The target is a MaoC family dehydratase from an unclassified Actinomadura.

Target sequence: MTVYETQTGRYYEDFAVGDVFRNPYGRTVGETDNALFSLLNTDANPGDPGAGPAGPVGSAGPAGPVGPVGPVGPPDGKVVVNSGLTVALVLHHSLIDIGRDALTNLGWDQLRLTHPVFVGDTLYAESQITDMYDSASRSDAGIITARTRGLNQDGDEVVSWTRTVMLHKRRTRQRRTHRR

Starting minibinder sequence: MKKKKLIIIIKAEREEIDGKKYLVINMRFFGDSPSKKTFFLALYLLFKVINLFPPNKKIKKKTYRFEIEV

Every structure and binding outcome here is computed by a model, not measured.

## Design 1

We begin with Glu15Arg + Asn26Ala + Met27Ile. Glu15, on the binder's first strand, forms a salt bridge with target Arg112. On its second strand, Asn26 contacts target Asp109 and Gln110, and Met27 lies against target Trp108.

Predicted binding deteriorates versus the parent, meaning the best design so far. No reliable pose emerges, so we can only suspect the charge reversal or the lost strand contacts.

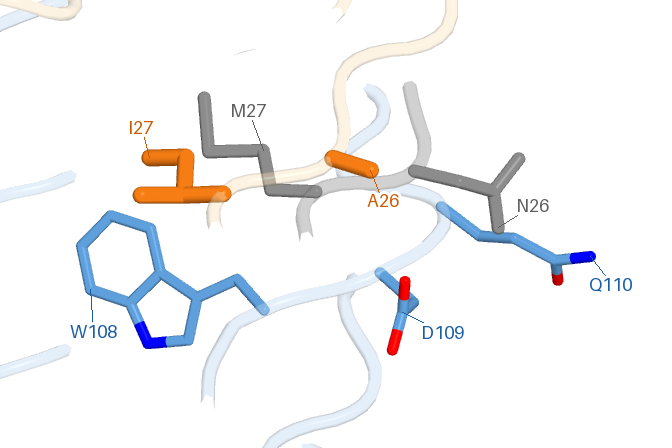
Met27Ile and Asn26Ala, with old side chains in gray, new ones in orange, and target Trp108, Asp109 and Gln110 in blue. The close-ups each come from a single predicted structure, whose polar contacts are dashed; some don't hold up in repeat predictions, and the text doesn't count them.

## Design 2

Lys48Gly removes a side chain in the binder's helix that has no consistent target contact. Now, when it comes to this substitution, modelled binding stays about where it was. Glycine only grazes target Ala44, and presumably there is little to lose here. We keep the parent.

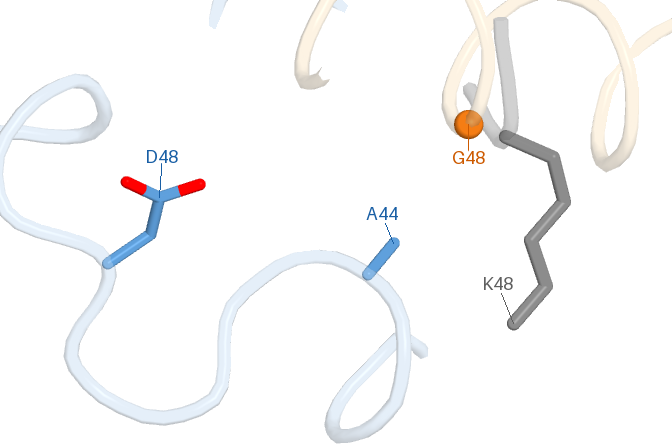
Lys48Gly, with target Ala44 and Asp48.

## Design 3

Ala42Leu + Asn51Phe enlarges two helix residues. Ala42 has no regular partner, and Asn51 just brushes target Asn41, Ser59 and Ala60.

By prediction, this is probably a worse binder, and it is dropped. The added bulk may fit poorly, but the pose is too uncertain to say where.

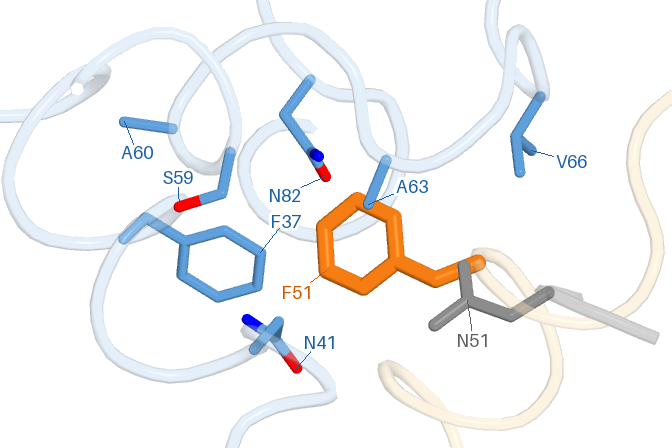
Asn51Phe, with target residues including Asn41, Ser59 and Ala60.

## Design 4

Asn26Arg + Met27Tyr replaces the second-strand pair that touches target Trp108, Asp109 and Gln110. Relative to the parent, it makes the predicted interaction far weaker.

Again there is no trustworthy pose. Both designs that alter this pair fare badly, which suggests that at least one original side chain matters. Both originals stay.

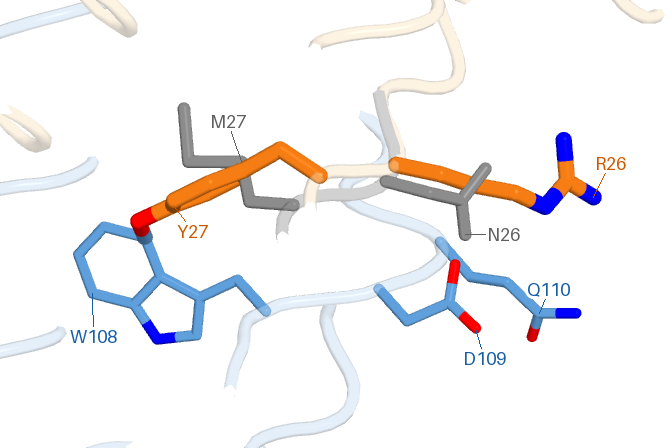
Asn26Arg + Met27Tyr, with target Trp108, Asp109 and Gln110.

## Design 5

Next is Asn51Gly + Pro55Lys, in the helix. Asn51 has only those glancing contacts, and Pro55 has no steady ones. The model suggests this likely leaves complex formation unaffected. Neither new residue engages the target, which may be why, although binder Tyr22 gains contact with target Arg112. The starting design remains the parent.

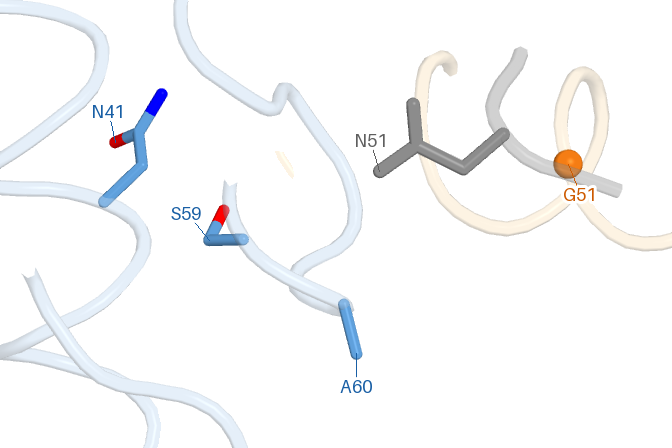
Asn51Gly, with target Asn41, Ser59 and Ala60.

## Design 6

Tyr22Glu puts an acid on the second strand, where the tyrosine rests against target Thr114. Computed binding improves over the parent.

Glu22 keeps that contact and adds a salt bridge to target Arg112. Arginine can engage more than one carboxylate, so a second acid alongside binder Glu15 plausibly explains the gain. We carry Glu22 forward.

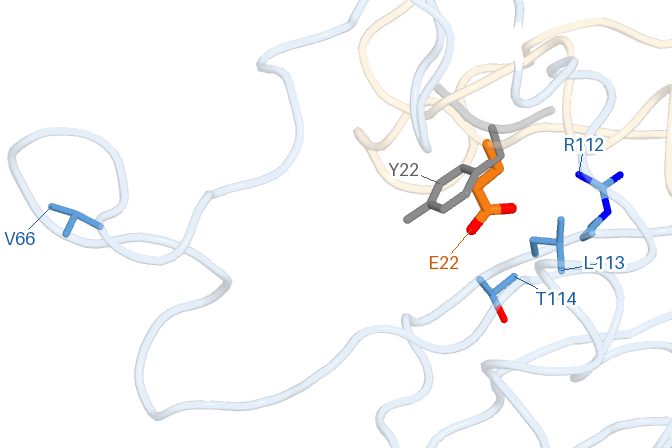
Tyr22Glu, with target Val66, Arg112, Leu113 and Thr114.

## Design 7

Now take Glu22Tyr + Phe29Asn + Phe47Glu. Glu22 holds that salt bridge, Phe29 on the same strand covers target Asn105 and Leu106, and Phe47 in the helix meets target Phe37, Val87 and Ala88. Here, predicted binding to the target gets worse, so the parent stands.

The binder shifts. Tyr22 touches target Arg112 and Thr114 without the bridge, Asn29 hardly reaches its old partners, and Glu47 hydrogen bonds to the backbone of target Gly84. Reversing the previous gain probably hurts, as may a smaller residue at 29 or a charge beside a hydrophobic patch.

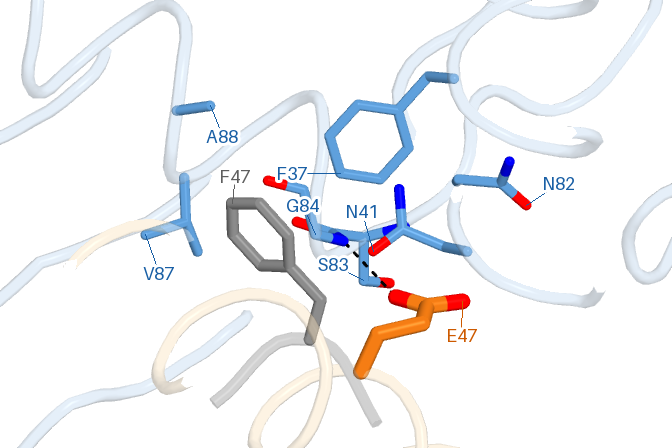
Phe47Glu, with target residues including Phe37, Gly84, Val87 and Ala88.

## Design 8

Leu46Met changes a helix residue that leans on target Leu111. The prediction is that this is probably a neutral change. Methionine makes the same contact, while binder Glu22 loses touch with target Thr114. Either hydrophobic side chain seems adequate, and leucine stays.

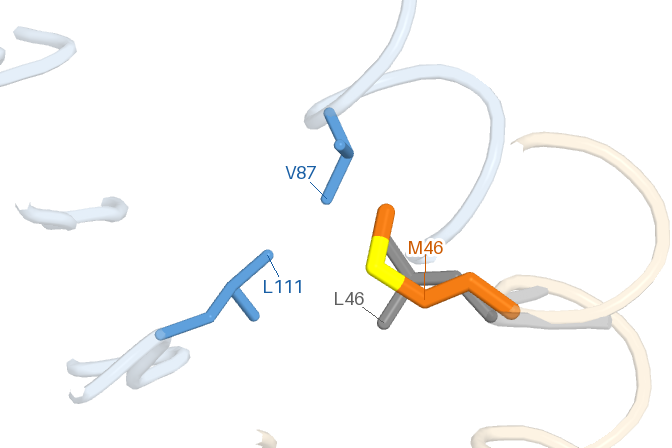
Leu46Met, with target Val87 and Leu111.

## Design 9

Phe29Tyr adds a hydroxyl to the ring lying on target Asn105 and Leu106. In the model this likely favors complex formation, and it becomes the parent.

Tyr29 contacts target Asn105 and Gly107 and makes a backbone hydrogen bond with Leu106, while binder Phe39 loses target Trp108. The strand may sit better, but phenylalanine makes that same bond in the starting design, so the contacts don't fully explain the gain.

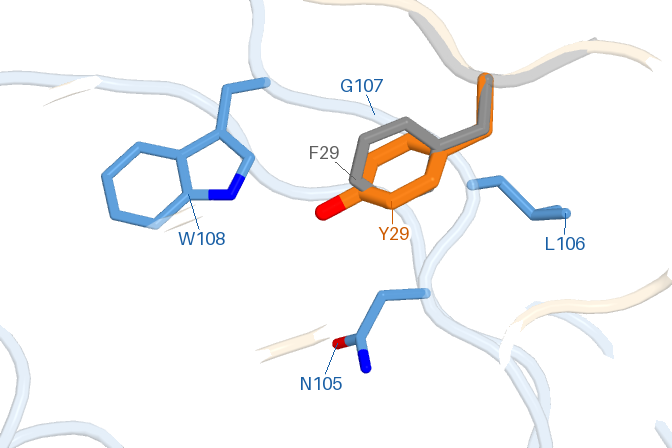
Phe29Tyr, with target Asn105 through Trp108.

## Design 10

Consider Ile25Val + Asn51Asp + Pro54Glu. On the second strand, Ile25 pairs through its backbone with target Gln110 and Leu111. In the helix, Asn51 now hydrogen bonds to the backbone of target Asn41, and Pro54 has no stable contact. Predicted binding improves over the parent, and all three carry forward.

Val25 keeps the pairing, Asp51 hydrogen bonds to target Asn41 and Asn82, and Glu54 to target Ser83. These polar contacts may help, though no substitution is tested alone.

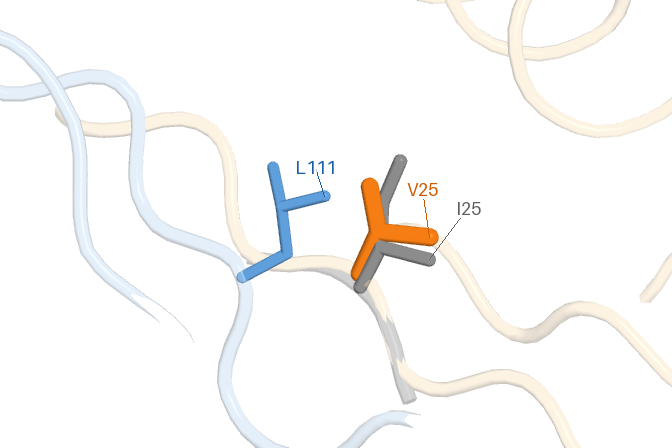
Ile25Val, with target Leu111.

## Design 11

Leu52Phe + Pro55Lys changes two residues late in the helix, neither in steady contact with the target. With this pair, modelled binding gets better, giving us a new parent.

The pose moves. Phe52 lies across the target's Gly47, Asp48 and Pro49 loop, and Lys55 forms a salt bridge with target Asp43. Binder Asp51 trades its hydrogen bonds for contact with target Thr42. Aromatic rings pack well against proline, so both ring and charge may contribute. Notice that Lys55 finds no partner in design 5, so its role seems to depend on context.

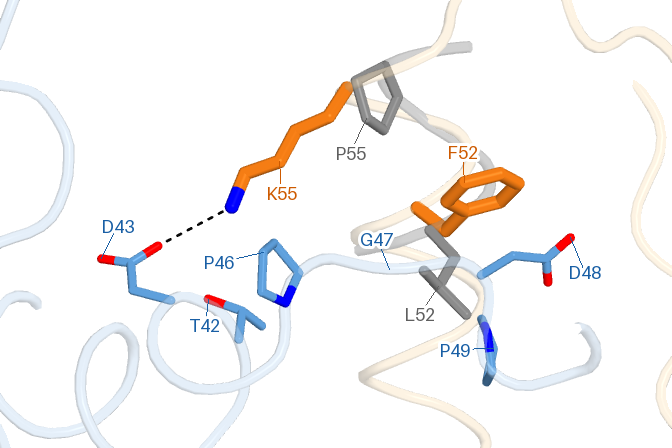
Leu52Phe + Pro55Lys, with the old binder laid onto the new pose and target residues including Asp43, Gly47, Asp48 and Pro49.

## Design 12

Glu13Arg reverses a first-strand charge that has no regular target partner. Relative to the parent, the computed interaction is neither stronger nor weaker. Arg13 sits near the like charge of target Arg112, while binder Asn26 gains a hydrogen bond to target Asp109. Perhaps these offset each other. Glu13 stays.

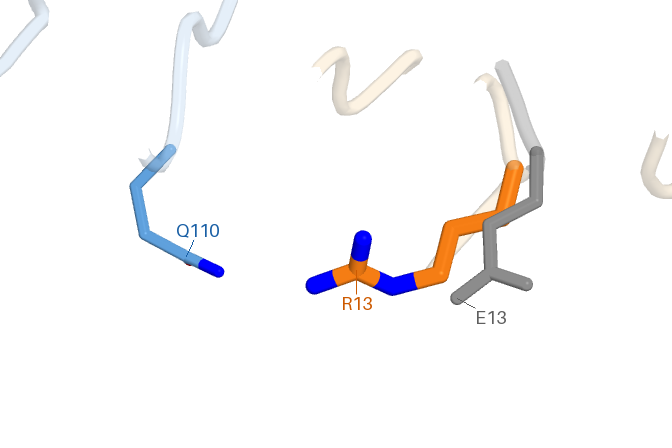
Glu13Arg, with target Gln110.

## Design 13

Phe47Leu shrinks the helix residue nestled against target Phe37, Gly84, Val87 and Ala88. This is expected to leave complex formation essentially unaffected. Leucine keeps all those partners except Ala88, and binder Ile50 picks up target Leu111. The patch apparently doesn't require a ring, though the parent keeps its phenylalanine.

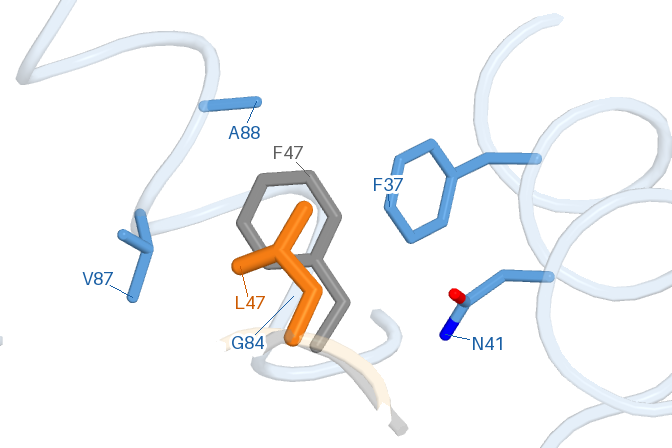
Phe47Leu, with target Phe37, Asn41, Gly84, Val87 and Ala88.

## Design 14

Tyr64Phe removes a hydroxyl on the third strand, where tyrosine hydrogen bonds to target Asp48 and touches the loop from there to Gly50. Predicted binding holds steady versus the parent, which we keep.

Yet Phe64 has no lasting contact, binder Phe52 loses part of its hold on the loop, and binder Lys62 loses its salt bridge to target Asp48. The contacts don't explain this tolerance.

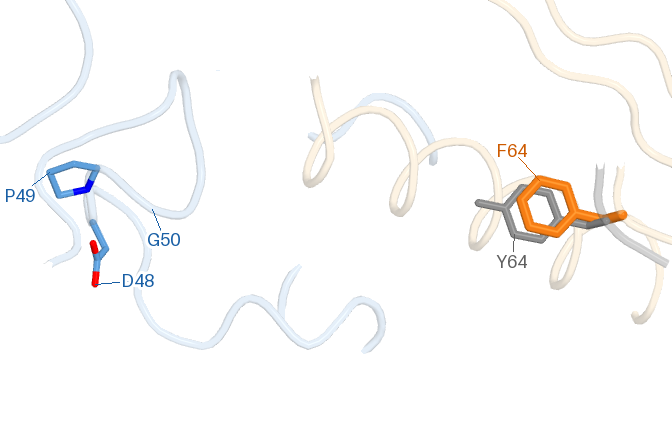
Tyr64Phe, with target Asp48, Pro49 and Gly50.

## Design 15

Phe52Thr + Glu54Tyr replaces the ring on that target loop and the acid bonded to target Ser83. When it comes to this pair, modelled binding gets far worse, and neither is kept.

In a shifted pose, Thr52 has no steady contact and Tyr54 lies against target Leu113. Binder Lys48 and Lys62 also lose their loop contacts. Releasing the loop is a plausible cause, but we can't divide the blame between the substitutions.

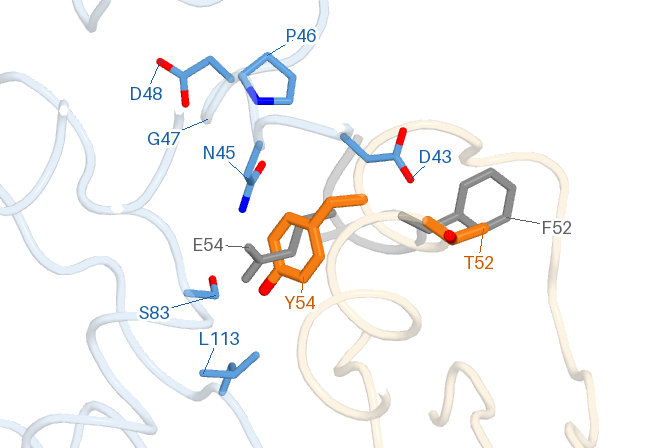
Phe52Thr + Glu54Tyr, with target residues including Gly47, Asp48, Ser83 and Leu113.

## Design 16

Leu41Lys puts a charge at a helix position with no consistent target contact. By prediction, it is probably neutral, and it isn't adopted. The pose moves and some helix contacts change partners, but Lys41 itself stays unengaged, which may be why it matters so little.

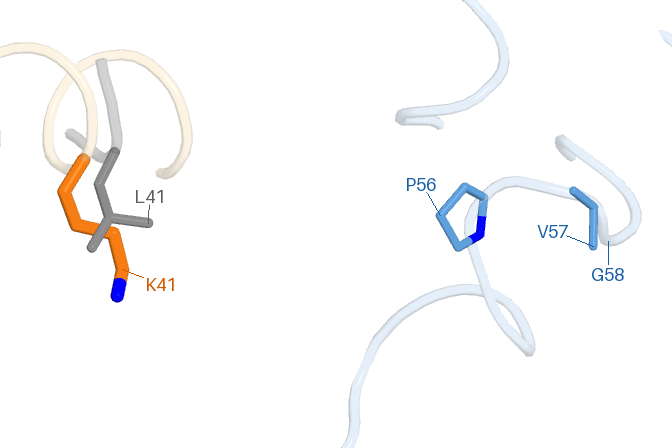
Leu41Lys, with target Pro56, Val57 and Gly58.

## Design 17

Now we have Tyr29Phe + Pro34Lys + Phe47Leu. Tyr29 contacts target Asn105 and Leu106, Pro34 in a binder loop skims target Asn105, and Phe47 sits on the hydrophobic patch. Relative to the parent, the predicted interaction is weaker, so none carries forward.

The binder repositions. Phe29 spans target Asn105 through Trp108, Lys34 touches target Leu103, and Leu47 keeps only target Gly84 and Val87. Phe47Leu alone is neutral, so undoing Phe29Tyr is a reasonable suspect, despite the ring's extra contacts. Losing the proline, or the combination itself, could also matter.

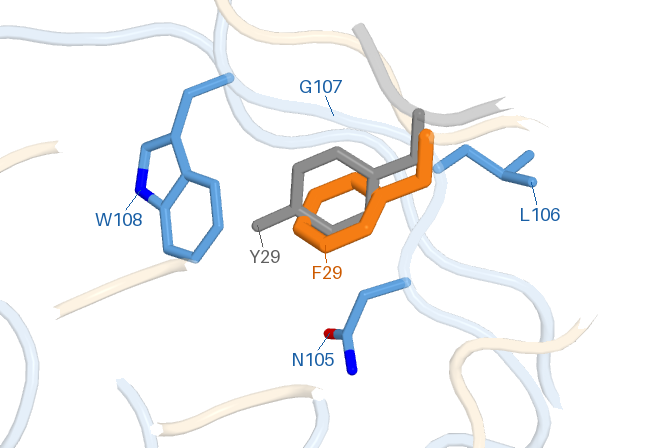
Tyr29Phe, with target Asn105 through Trp108.

## Design 18

Glu22Lys reverses the second-strand charge paired with target Arg112. The model indicates that this likely disfavors complex formation, and Glu22 stays.

Lys22 touches target Thr114 and hydrogen bonds to its backbone, but the salt bridge is gone. Glutamate outperforms both tyrosine and lysine here, which points to charge complementarity.

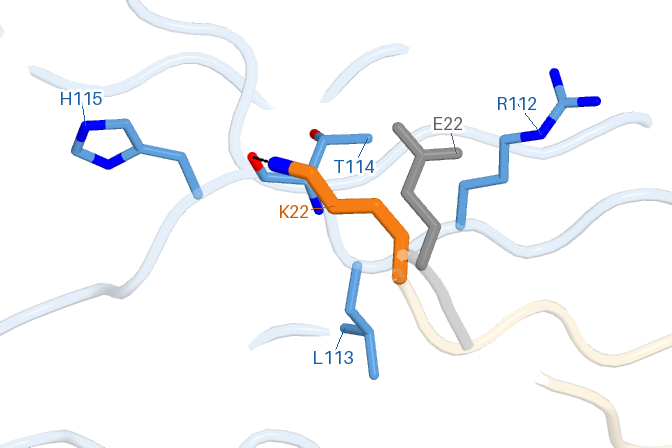
Glu22Lys, with target Arg112 through His115.

## What this target wants

The best design overall is design 11, predicted to bind far better than the start. It carries Tyr22Glu + Ile25Val + Phe29Tyr + Asn51Asp + Leu52Phe + Pro54Glu + Pro55Lys.

Final sequence: MKKKKLIIIIKAEREEIDGKKELVVNMRYFGDSPSKKTFFLALYLLFKVIDFFEKNKKIKKKTYRFEIEV

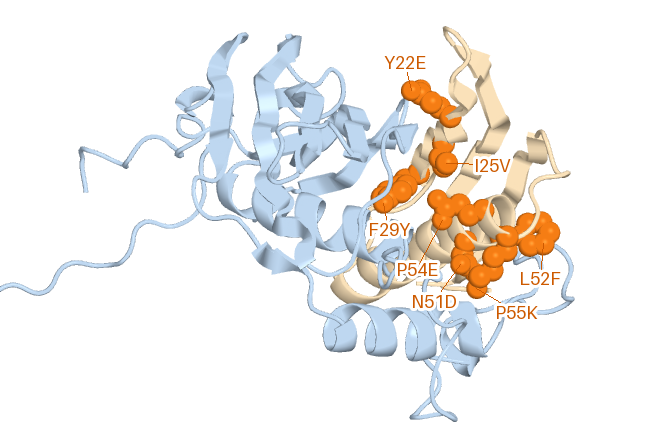
The whole final complex, with the target in pale blue, the binder in pale orange, and side chains that differ from the start as orange spheres.

So what do the predictions favor? First, a binder strand whose backbone, at positions 23, 25, 27 and 29, pairs with the target strand from Leu106 to Leu113. Acids at binder positions 15 and 22 meet target Arg112, and binder Arg28 meets target Asp109. Glutamate at 22 and tyrosine at 29 have the clearest support, since each helps as a single substitution.

Second, they favor a hydrophobic helix face at binder positions 43, 46 and 47, covering target Phe37, Val87, Leu91, Trp108 and Leu111. Methionine at 46 or leucine at 47 is tolerated on its own.

Third, they favor a helix end that engages the target, with binder Phe52 on the loop around target Pro49, Lys55 opposite target Asp43, and acids at 51 and 54. That evidence comes from grouped substitutions.

They argue against a positive charge at binder position 22. With less certainty about the individual culprits, they also argue against replacing binder Asn26 and Met27 together, replacing Phe52 and Glu54 together, or combining a small polar residue at 29 with a charge at 47.